Mutating a nanobody against a PIN domain protein

The target is a PIN domain-containing protein from Bacillota.

Target sequence: MKIMIDTNLVLDLLLKRKPFDEAAYKIFKLSEEEKIEAFIASFAITDIYYFLRKELSHEICIEAINTLMEIAKPVSIAKKDIEKALRFSEFNDLEDALQLQCAKKIKADYIVTRDERFLKLTNKAITPDEFLKLYEK

Starting nanobody, numbered sequentially rather than by an antibody scheme: QVQLQESGGGLVQPGGSLRLSCAASGDISSNNNKGWYRQSPGKQRELVATILISDVPVHVYSVKGRFTISRENAKNAWYLQMNSLKPEDTGVYYCHAEDLGVRQSWGQGTQVTVSS

Backbone model:
Amino acid sequence: MKIMIDTNLVLDLLLKRKPFDEAAYKIFKLSEEEKIEAFIASFAITDIYYFLRKELSHEICIEAINTLMEIAKPVSIAKKDIEKALRFSEFNDLEDALQLQCAKKIKADYIVTRDERFLKLTNKAITPDEFLKLYEK
Amino acid sequence: QVQLQESGGGLVQPGGSLRLSCAASGDISSNNNKGWYRQSPGKQRELVATILISDVPVHVYSVKGRFTISRENAKNAWYLQMNSLKPEDTGVYYCHAEDLGVRQSWGQGTQVTVSS
């Protein structure tokens, strides 16, 4: 099973953001145990670094990202991906369009996100809590 | 006001193991990031491992698979299990606590010597 994750799921885990931290922990535990494959857009790494640096030193941020790369797989963005994202008529945000293109590229079964706009725009989007309920069936 | 005390250092042969302990005295929040740094002679202090507020352990590449950081919040203590020790692991090990990037606390250091 392949899932696409966003910046917020990572931050929910690493910064213990209540009440979202428990679901994030369980999902990343499944990925660590190789029961699922978690993917993240490569451009999200800079956003993760930006938010972590607000609370952590540079050195700790770098090693936290290295640790993340052991349990989540980055998805590259090439010219063709950007061109496809720019043509999505159903999105009004380029970052969301790039996220969707990444999910399509890896043939993700789900996009795990708390973003309500994303949840309404594609039937592949599912909340972390709903994903865990679905998985445990 | 807050004091950190290391223990568990010593002399060990290559391939051996040591367990370092850090005990905090005073009011240190369980919300702090807690870690271990080391300093070899003539070098700057370097990160070895940290455990984030989320209990996510972070280890530098040179010690991954050999060292394991852990903590016991009830005892206000954290630990570094050091296995498969090498001579290049020789140095003074300091425990460290950081309060959201604002205030840092350091121990006095414990010597670890890996030598035949």

All structures and changes in binding here are predictions, not measurements.

The first variant changes binder Val56 to Leu in CDR2 and Glu98 to Leu in CDR3. Neither has assignable contacts, since the starting design, our initial reference, has no reliable placement on the target. The result is a predicted loss. The variant is also unplaced, so contacts offer no explanation.

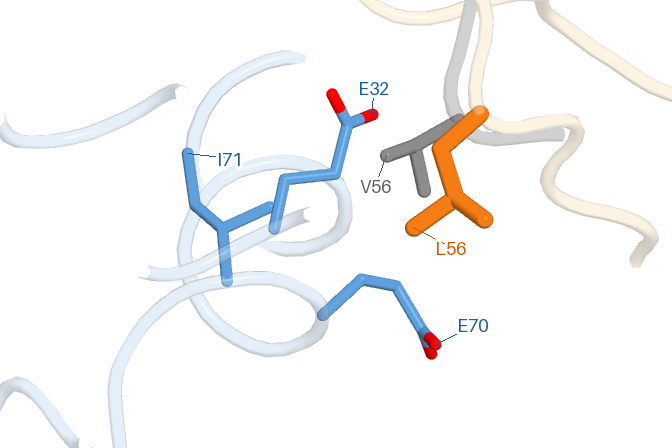
Val56 to Leu near target Glu32, Glu70 and Ile71, with the old binder laid onto the new pose (old side chain gray, new orange, target blue). Here and below, any dashes link polar atoms that lie close in one sampled model; some don't hold up in repeat predictions, and the text doesn't count them.

Again from the start, binder Val58 goes to Leu in CDR2, and Glu98 to Gln and Gly101 to Ala in CDR3. This variant comes out ahead in the prediction and becomes the reference. A defined pose appears: Leu58 rests against helical target residues Glu63, Ala64 and Thr67, Gln98 hydrogen-bonds to the backbone of target Glu55, and Ala101 makes no lasting contact. Longer reach at 58 and one less negative charge beside an acidic surface may both help.

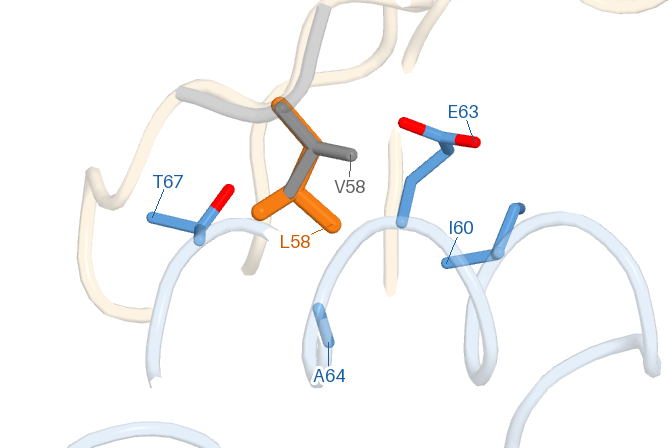
Val58 to Leu, with target Ile60, Glu63, Ala64 and Thr67.

Next come Gln98 to Lys, Val102 to Leu and Gln104 to Asn, all in the binder's CDR3. Gln98 holds the target Glu55 backbone, Val102 grazes target Lys54, and Gln104 has no regular partner. The predicted loss is large, and the pose becomes uncertain. Lysine might seem suited to nearby glutamates, but it may not reproduce the amide's backbone bond.

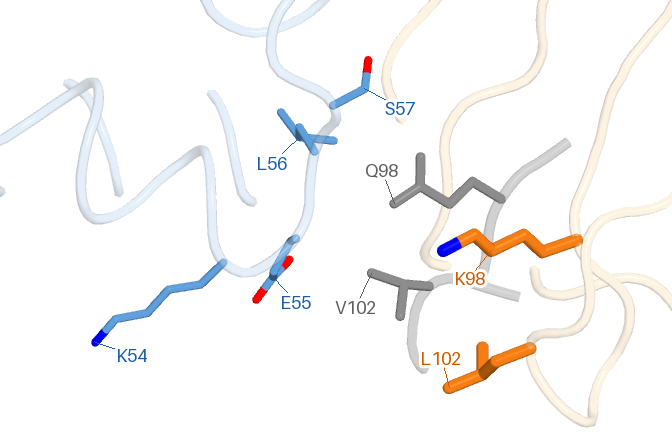
Gln98 to Lys and Val102 to Leu, with target Lys54, Glu55, Leu56 and Ser57.

Binder Leu52 to Phe, Ser54 to Gly and Leu100 to Arg follow. Leu52 lies against target Leu14 and Leu56, Ser54 touches target Leu14 and hydrogen-bonds to the backbone there and at Leu13, and Leu100 brushes target Glu55. The variant falls far behind in the prediction, with no dependable pose. Glycine removes the serine hydroxyl and phenylalanine may crowd the leucines, though neither effect is isolated.

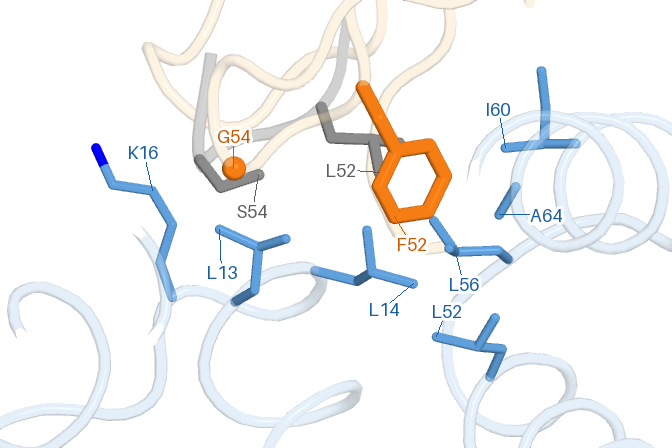
Leu52 to Phe and Ser54 to Gly, with target residues including Leu13, Leu14 and Leu56.

Val102 to Leu and Gln104 to Asn return, now with Ser30 to Gly in CDR1. Of these binder residues, only Val102 reaches the target, lightly, at Lys54. Predicted binding is about level, and the reference stays. Leu102 meets target Glu55 and Leu56, and Gln98 moves its backbone bond from target Glu55 to Ser57, while CDR2 loses contacts with target Leu13 and Lys16. Since the two repeated mutations are tolerated here, Lys98 is the likely cause of the earlier loss.

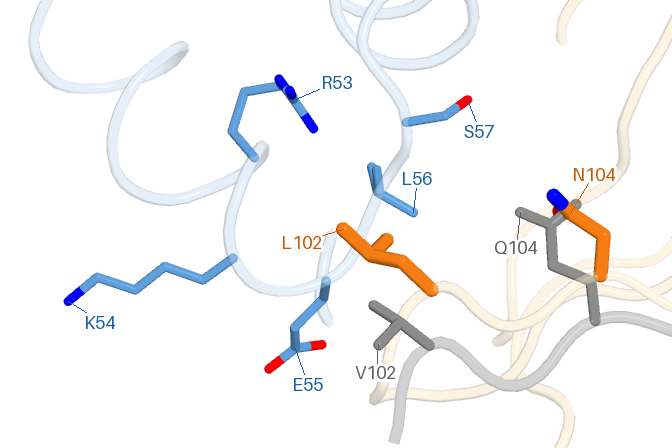
Val102 to Leu and Gln104 to Asn, with target Arg53 through Ser57.

The next variant combines binder Leu52 to His, Ser54 to Arg and Leu58 to Tyr. The old residues cover target Leu14 and Leu56, the backbone at Leu13 and Leu14, and the helix around Ala64, respectively. A large predicted loss follows, and the binder can no longer be placed with confidence. Bulkier, more polar side chains probably fit this close packing poorly.

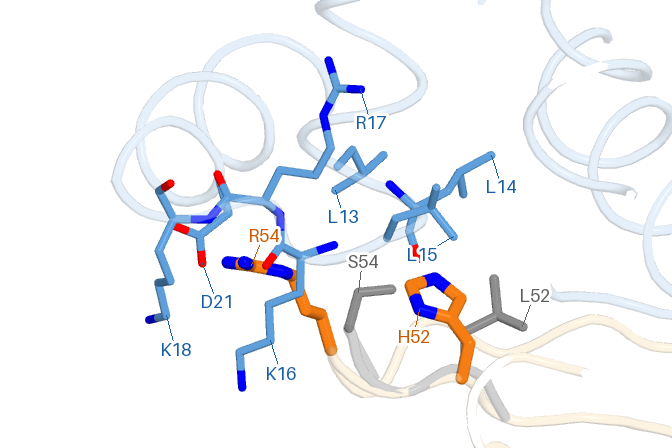
Ser54 to Arg and Leu52 to His, laid onto the reference pose near target Leu13 through Lys18.

Binder Leu58 to Tyr is then joined by Leu52 to Ile and Val56 to Tyr. Val56 sits on target Leu13 and Leu14, while Leu52 and Leu58 hold the contacts just described. In the prediction this lands far behind, without a settled pose. Two aromatic rings may be too large, and isoleucine branches differently from leucine.

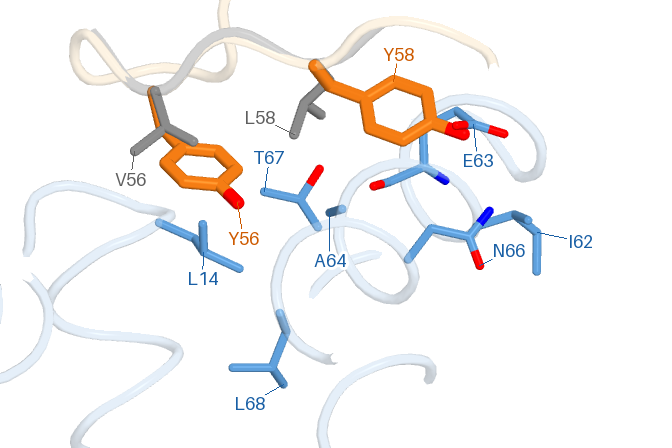
Leu58 to Tyr and Val56 to Tyr, laid onto the reference pose near target Leu14, Glu63, Ala64 and Thr67.

Binder Asn32 to Leu in CDR1 comes with Val102 to His and Arg103 to Asn. Asn32 hydrogen-bonds to the target Glu55 backbone, Val102 skims target Lys54, and Arg103 has no steady partner. The predicted gain is large, and this becomes the reference. His102 both packs against and hydrogen-bonds to target Glu55, Leu32 lightly touches target Glu55 and Leu56, and Asn103 stays free. Binder Ile53 picks up target Leu15 as Leu52 lets go of target Leu56. A ring that donates a hydrogen bond plausibly suits the glutamate, but the three mutations share the credit.

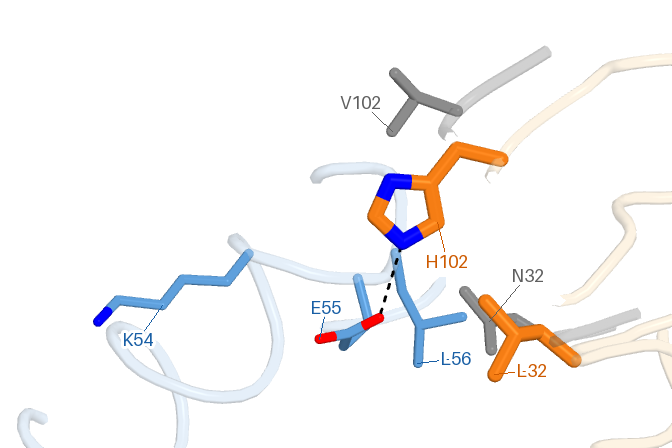
Val102 to His and Asn32 to Leu, with target Lys54, Glu55 and Leu56.

Back in the binder's CDR2, Thr50 goes to Val, Ile53 to Asn and Leu58 to Phe. Thr50 contacts target Ile60, Ile53 contacts target Leu15 and Lys16, and Leu58 lies on the helix at Ala64. The prediction shows a large loss and no clear pose. Asn53 gives up nonpolar surface, and a ring at 58 may again be too bulky.

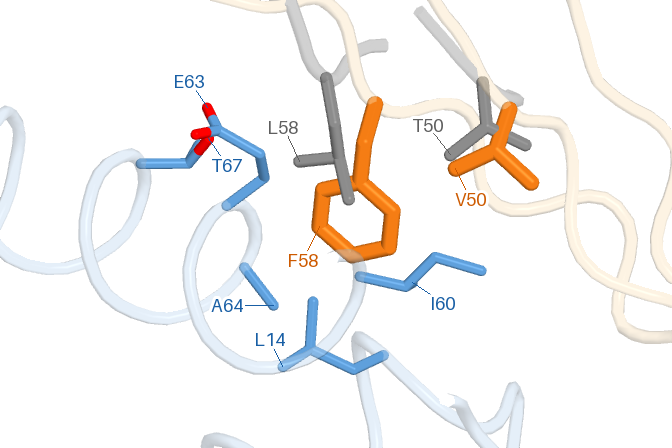
Leu58 to Phe and Thr50 to Val, with target Leu14, Ile60, Glu63, Ala64 and Thr67.

Binder Leu32 to Arg and His102 to Gly alter a light contact with target Glu55 and Leu56 and the hydrogen bond to Glu55. The pair comes out far behind in the prediction, its placement unresolved. Glycine cannot replace the histidine side chain and may loosen CDR3.

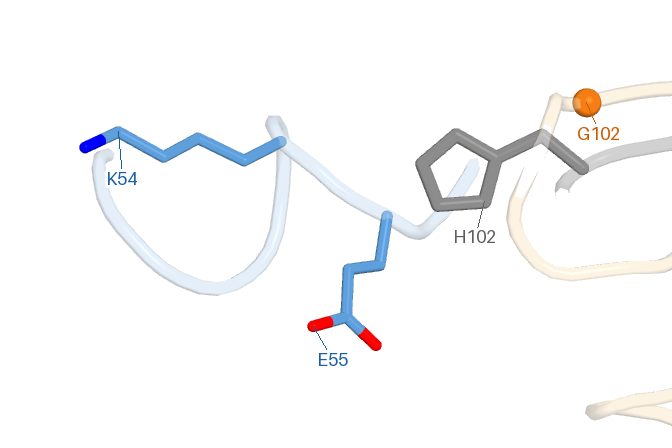
His102 to Gly, with target Lys54 and Glu55.

His102 to Gly is now paired with Pro57 to Lys, which replaces a binder residue at the edge of target Thr67. Here too the predicted loss is large. A pose survives, with Lys57 still grazing Thr67, but Gly102 makes no stable contact, and binder Leu52 and Ile53 slip off target Leu14 and Leu15. The shared glycine is the likeliest cause.

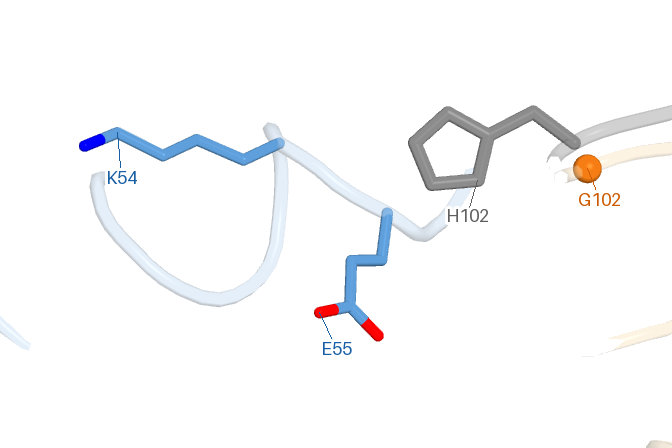
His102 to Gly in the Lys57 variant, with target Lys54 and Glu55.

Another variant carries binder Leu32 to Arg, Lys34 to Leu and His102 to Asn. Leu32 and His102 both meet target Glu55, while Lys34 has no consistent contact. The prediction is roughly unchanged, so the reference is kept. Arg32 packs against Glu55 and forms a salt bridge with it, while Asn102 only brushes target Lys54 and Glu55. Binder Leu52 regains target Leu56, and Ile53 loses target Leu15. The salt bridge may make up for the missing histidine bond.

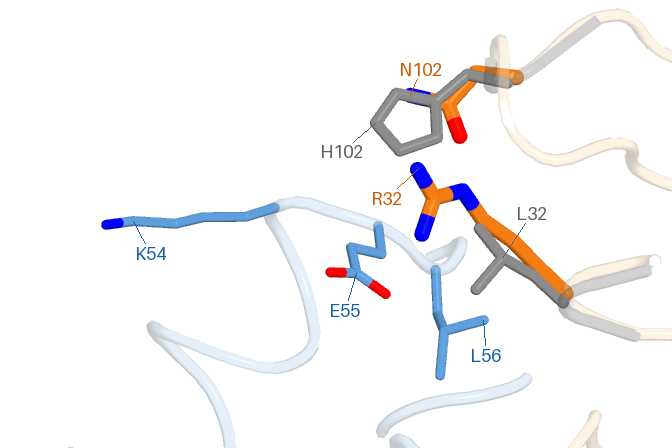
Leu32 to Arg and His102 to Asn, with target Lys54, Glu55 and Leu56.

Binder Ile53 to Val, Val56 to Gly and Leu58 to Pro change residues resting on target Leu15 and Lys16, on Leu14, and on the Ala64 helix, respectively. The outcome is a large predicted loss with no trustworthy pose. All three shorten nonpolar side chains, and glycine and proline may also distort CDR2.

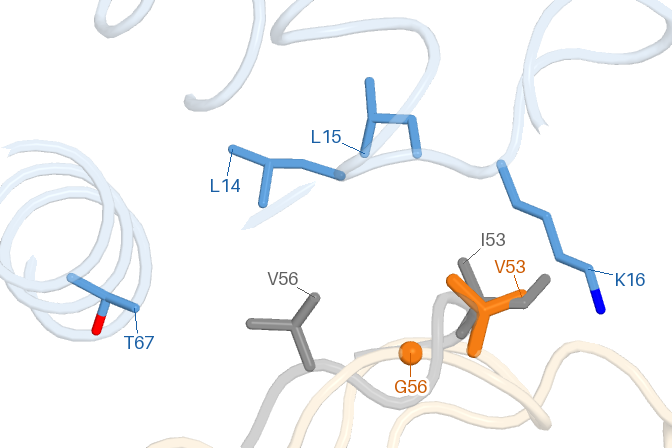
Ile53 to Val and Val56 to Gly, laid onto the reference pose near target Leu14, Leu15, Lys16 and Thr67.

Next are binder Ser54 to Thr, Val56 to Arg and Pro57 to Leu. Ser54 bonds to the target Leu14 backbone, Val56 leans on the same leucine, and Pro57 just reaches target Thr67. The variant trails far behind in the prediction and has no firm placement. A long, charged arginine is probably a poor partner for leucine, though the other mutations may contribute.

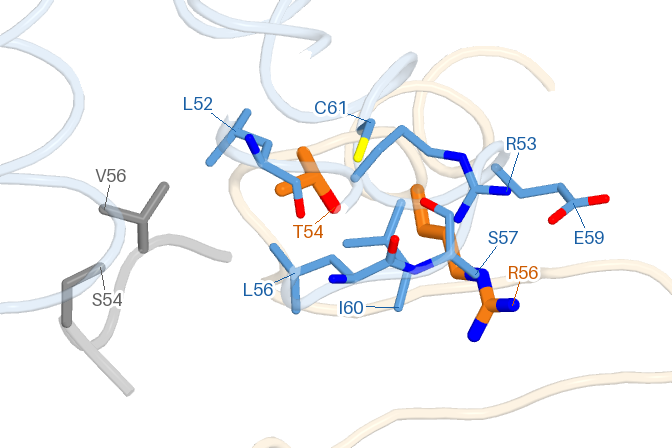
Ser54 to Thr and Val56 to Arg, laid onto the reference pose, with target residues including Leu56, Glu59 and Ile60.

Binder Leu32 to Arg and His102 to Gly, both at positions touching target Glu55, are tried with Ala101 to Gly, which has no steady contact. A large loss is predicted. None of the new residues holds the target, and CDR2 sheds packing against target Leu14 and Leu15. Arg32 forms no salt bridge here, so it seems an unreliable substitute for His102.

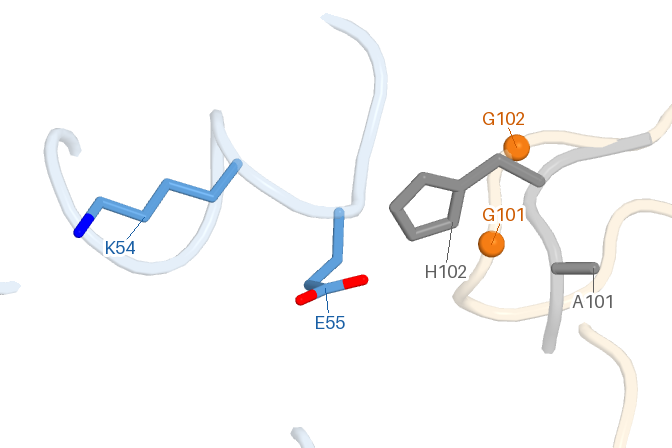
His102 to Gly and Ala101 to Gly, with target Lys54 and Glu55.

In the binder's CDR1, Asn31 goes to His and Lys34 to Val. Neither old residue keeps contact with the target. This brings a predicted gain, and the variant becomes the reference. The new residues do not engage the target either, so contacts leave the gain unexplained; an effect on loop shape is possible.

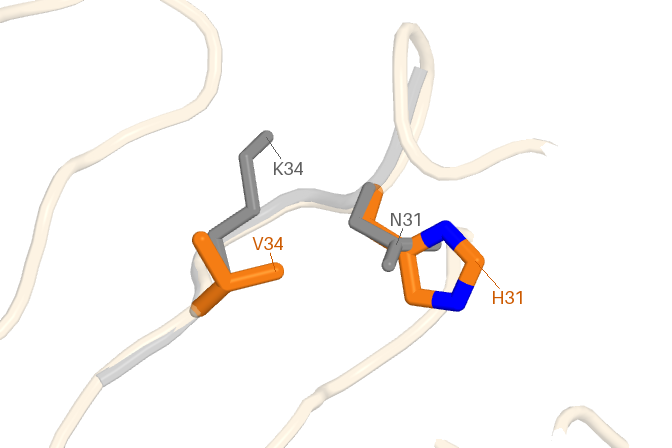
Asn31 to His and Lys34 to Val, with no target residue close enough to draw.

Binder Ser30 to Asn and Leu32 to Asn replace one residue with no regular partner and one that skims target Glu55 and Leu56. The variant comes out behind in the prediction. Asn30 stays free, and Asn32 keeps the light contact without recovering its former backbone bond. Leucine may suit the spot beside target Leu56 better, but the contacts show no clear cause.

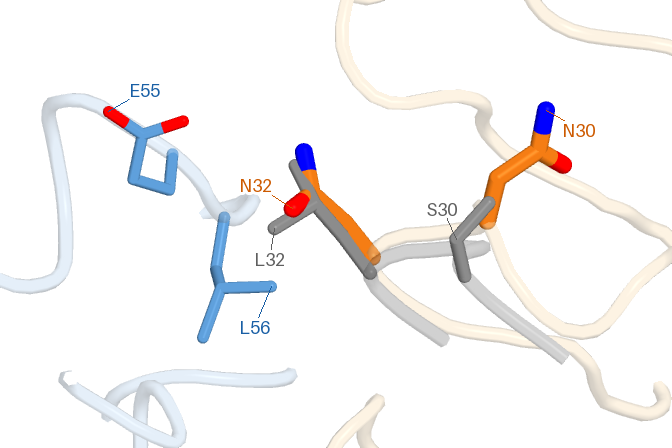
Leu32 to Asn and Ser30 to Asn, with target Glu55 and Leu56.

The best design is the reference carrying His31 and Val34, with Leu32, Leu58, Gln98, Ala101, His102 and Asn103 retained from earlier. It has a confidently modelled interface and a large predicted gain over the start.

Final sequence: QVQLQESGGGLVQPGGSLRLSCAASGDISSHLNVGWYRQSPGKQRELVATILISDVPLHVYSVKGRFTISRENAKNAWYLQMNSLKPEDTGVYYCHAQDLAHNQSWGQGTQVTVSS

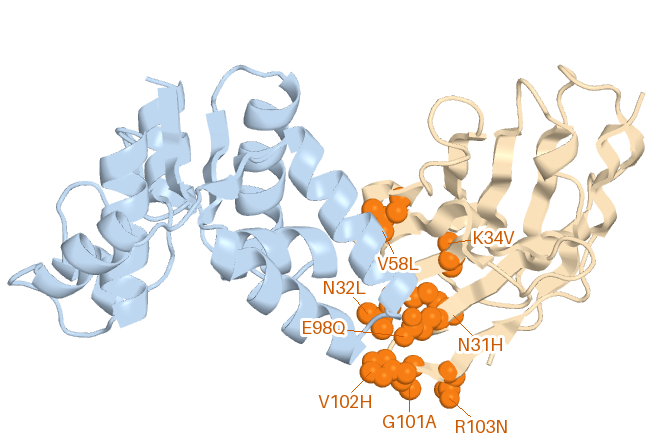
The final complex, with the target pale blue, the binder pale orange and side chains that differ from the start as orange spheres.

The predictions favor a compact, mostly aliphatic CDR2. Binder Leu52, Ile53 and Val56 cover target Leu13 through Lys16 and Leu56, while the small, polar Ser54 bonds to the backbone of target Leu13 and Leu14. Binder Leu58 fits against target Glu63, Ala64 and Thr67, and Thr50 meets target Ile60. The framework, never varied here, adds Leu47 on target Glu59 and Ile60, Val60 on target Glu63, and a salt bridge from Lys64 to target Glu70.

At target Glu55, the predictions favor two hydrogen-bond donors from CDR3: a neutral glutamine at 98 for the backbone and a histidine at 102 that also packs against it. In CDR1 they favor His31, Leu32 and Val34, for less evident reasons. They disfavor glycine at 102, probably lysine at 98, and aromatic, charged or shortened replacements at the main CDR2 contacts. Because mutations always came in groups, these preferences are firmer for the combinations than for any single residue.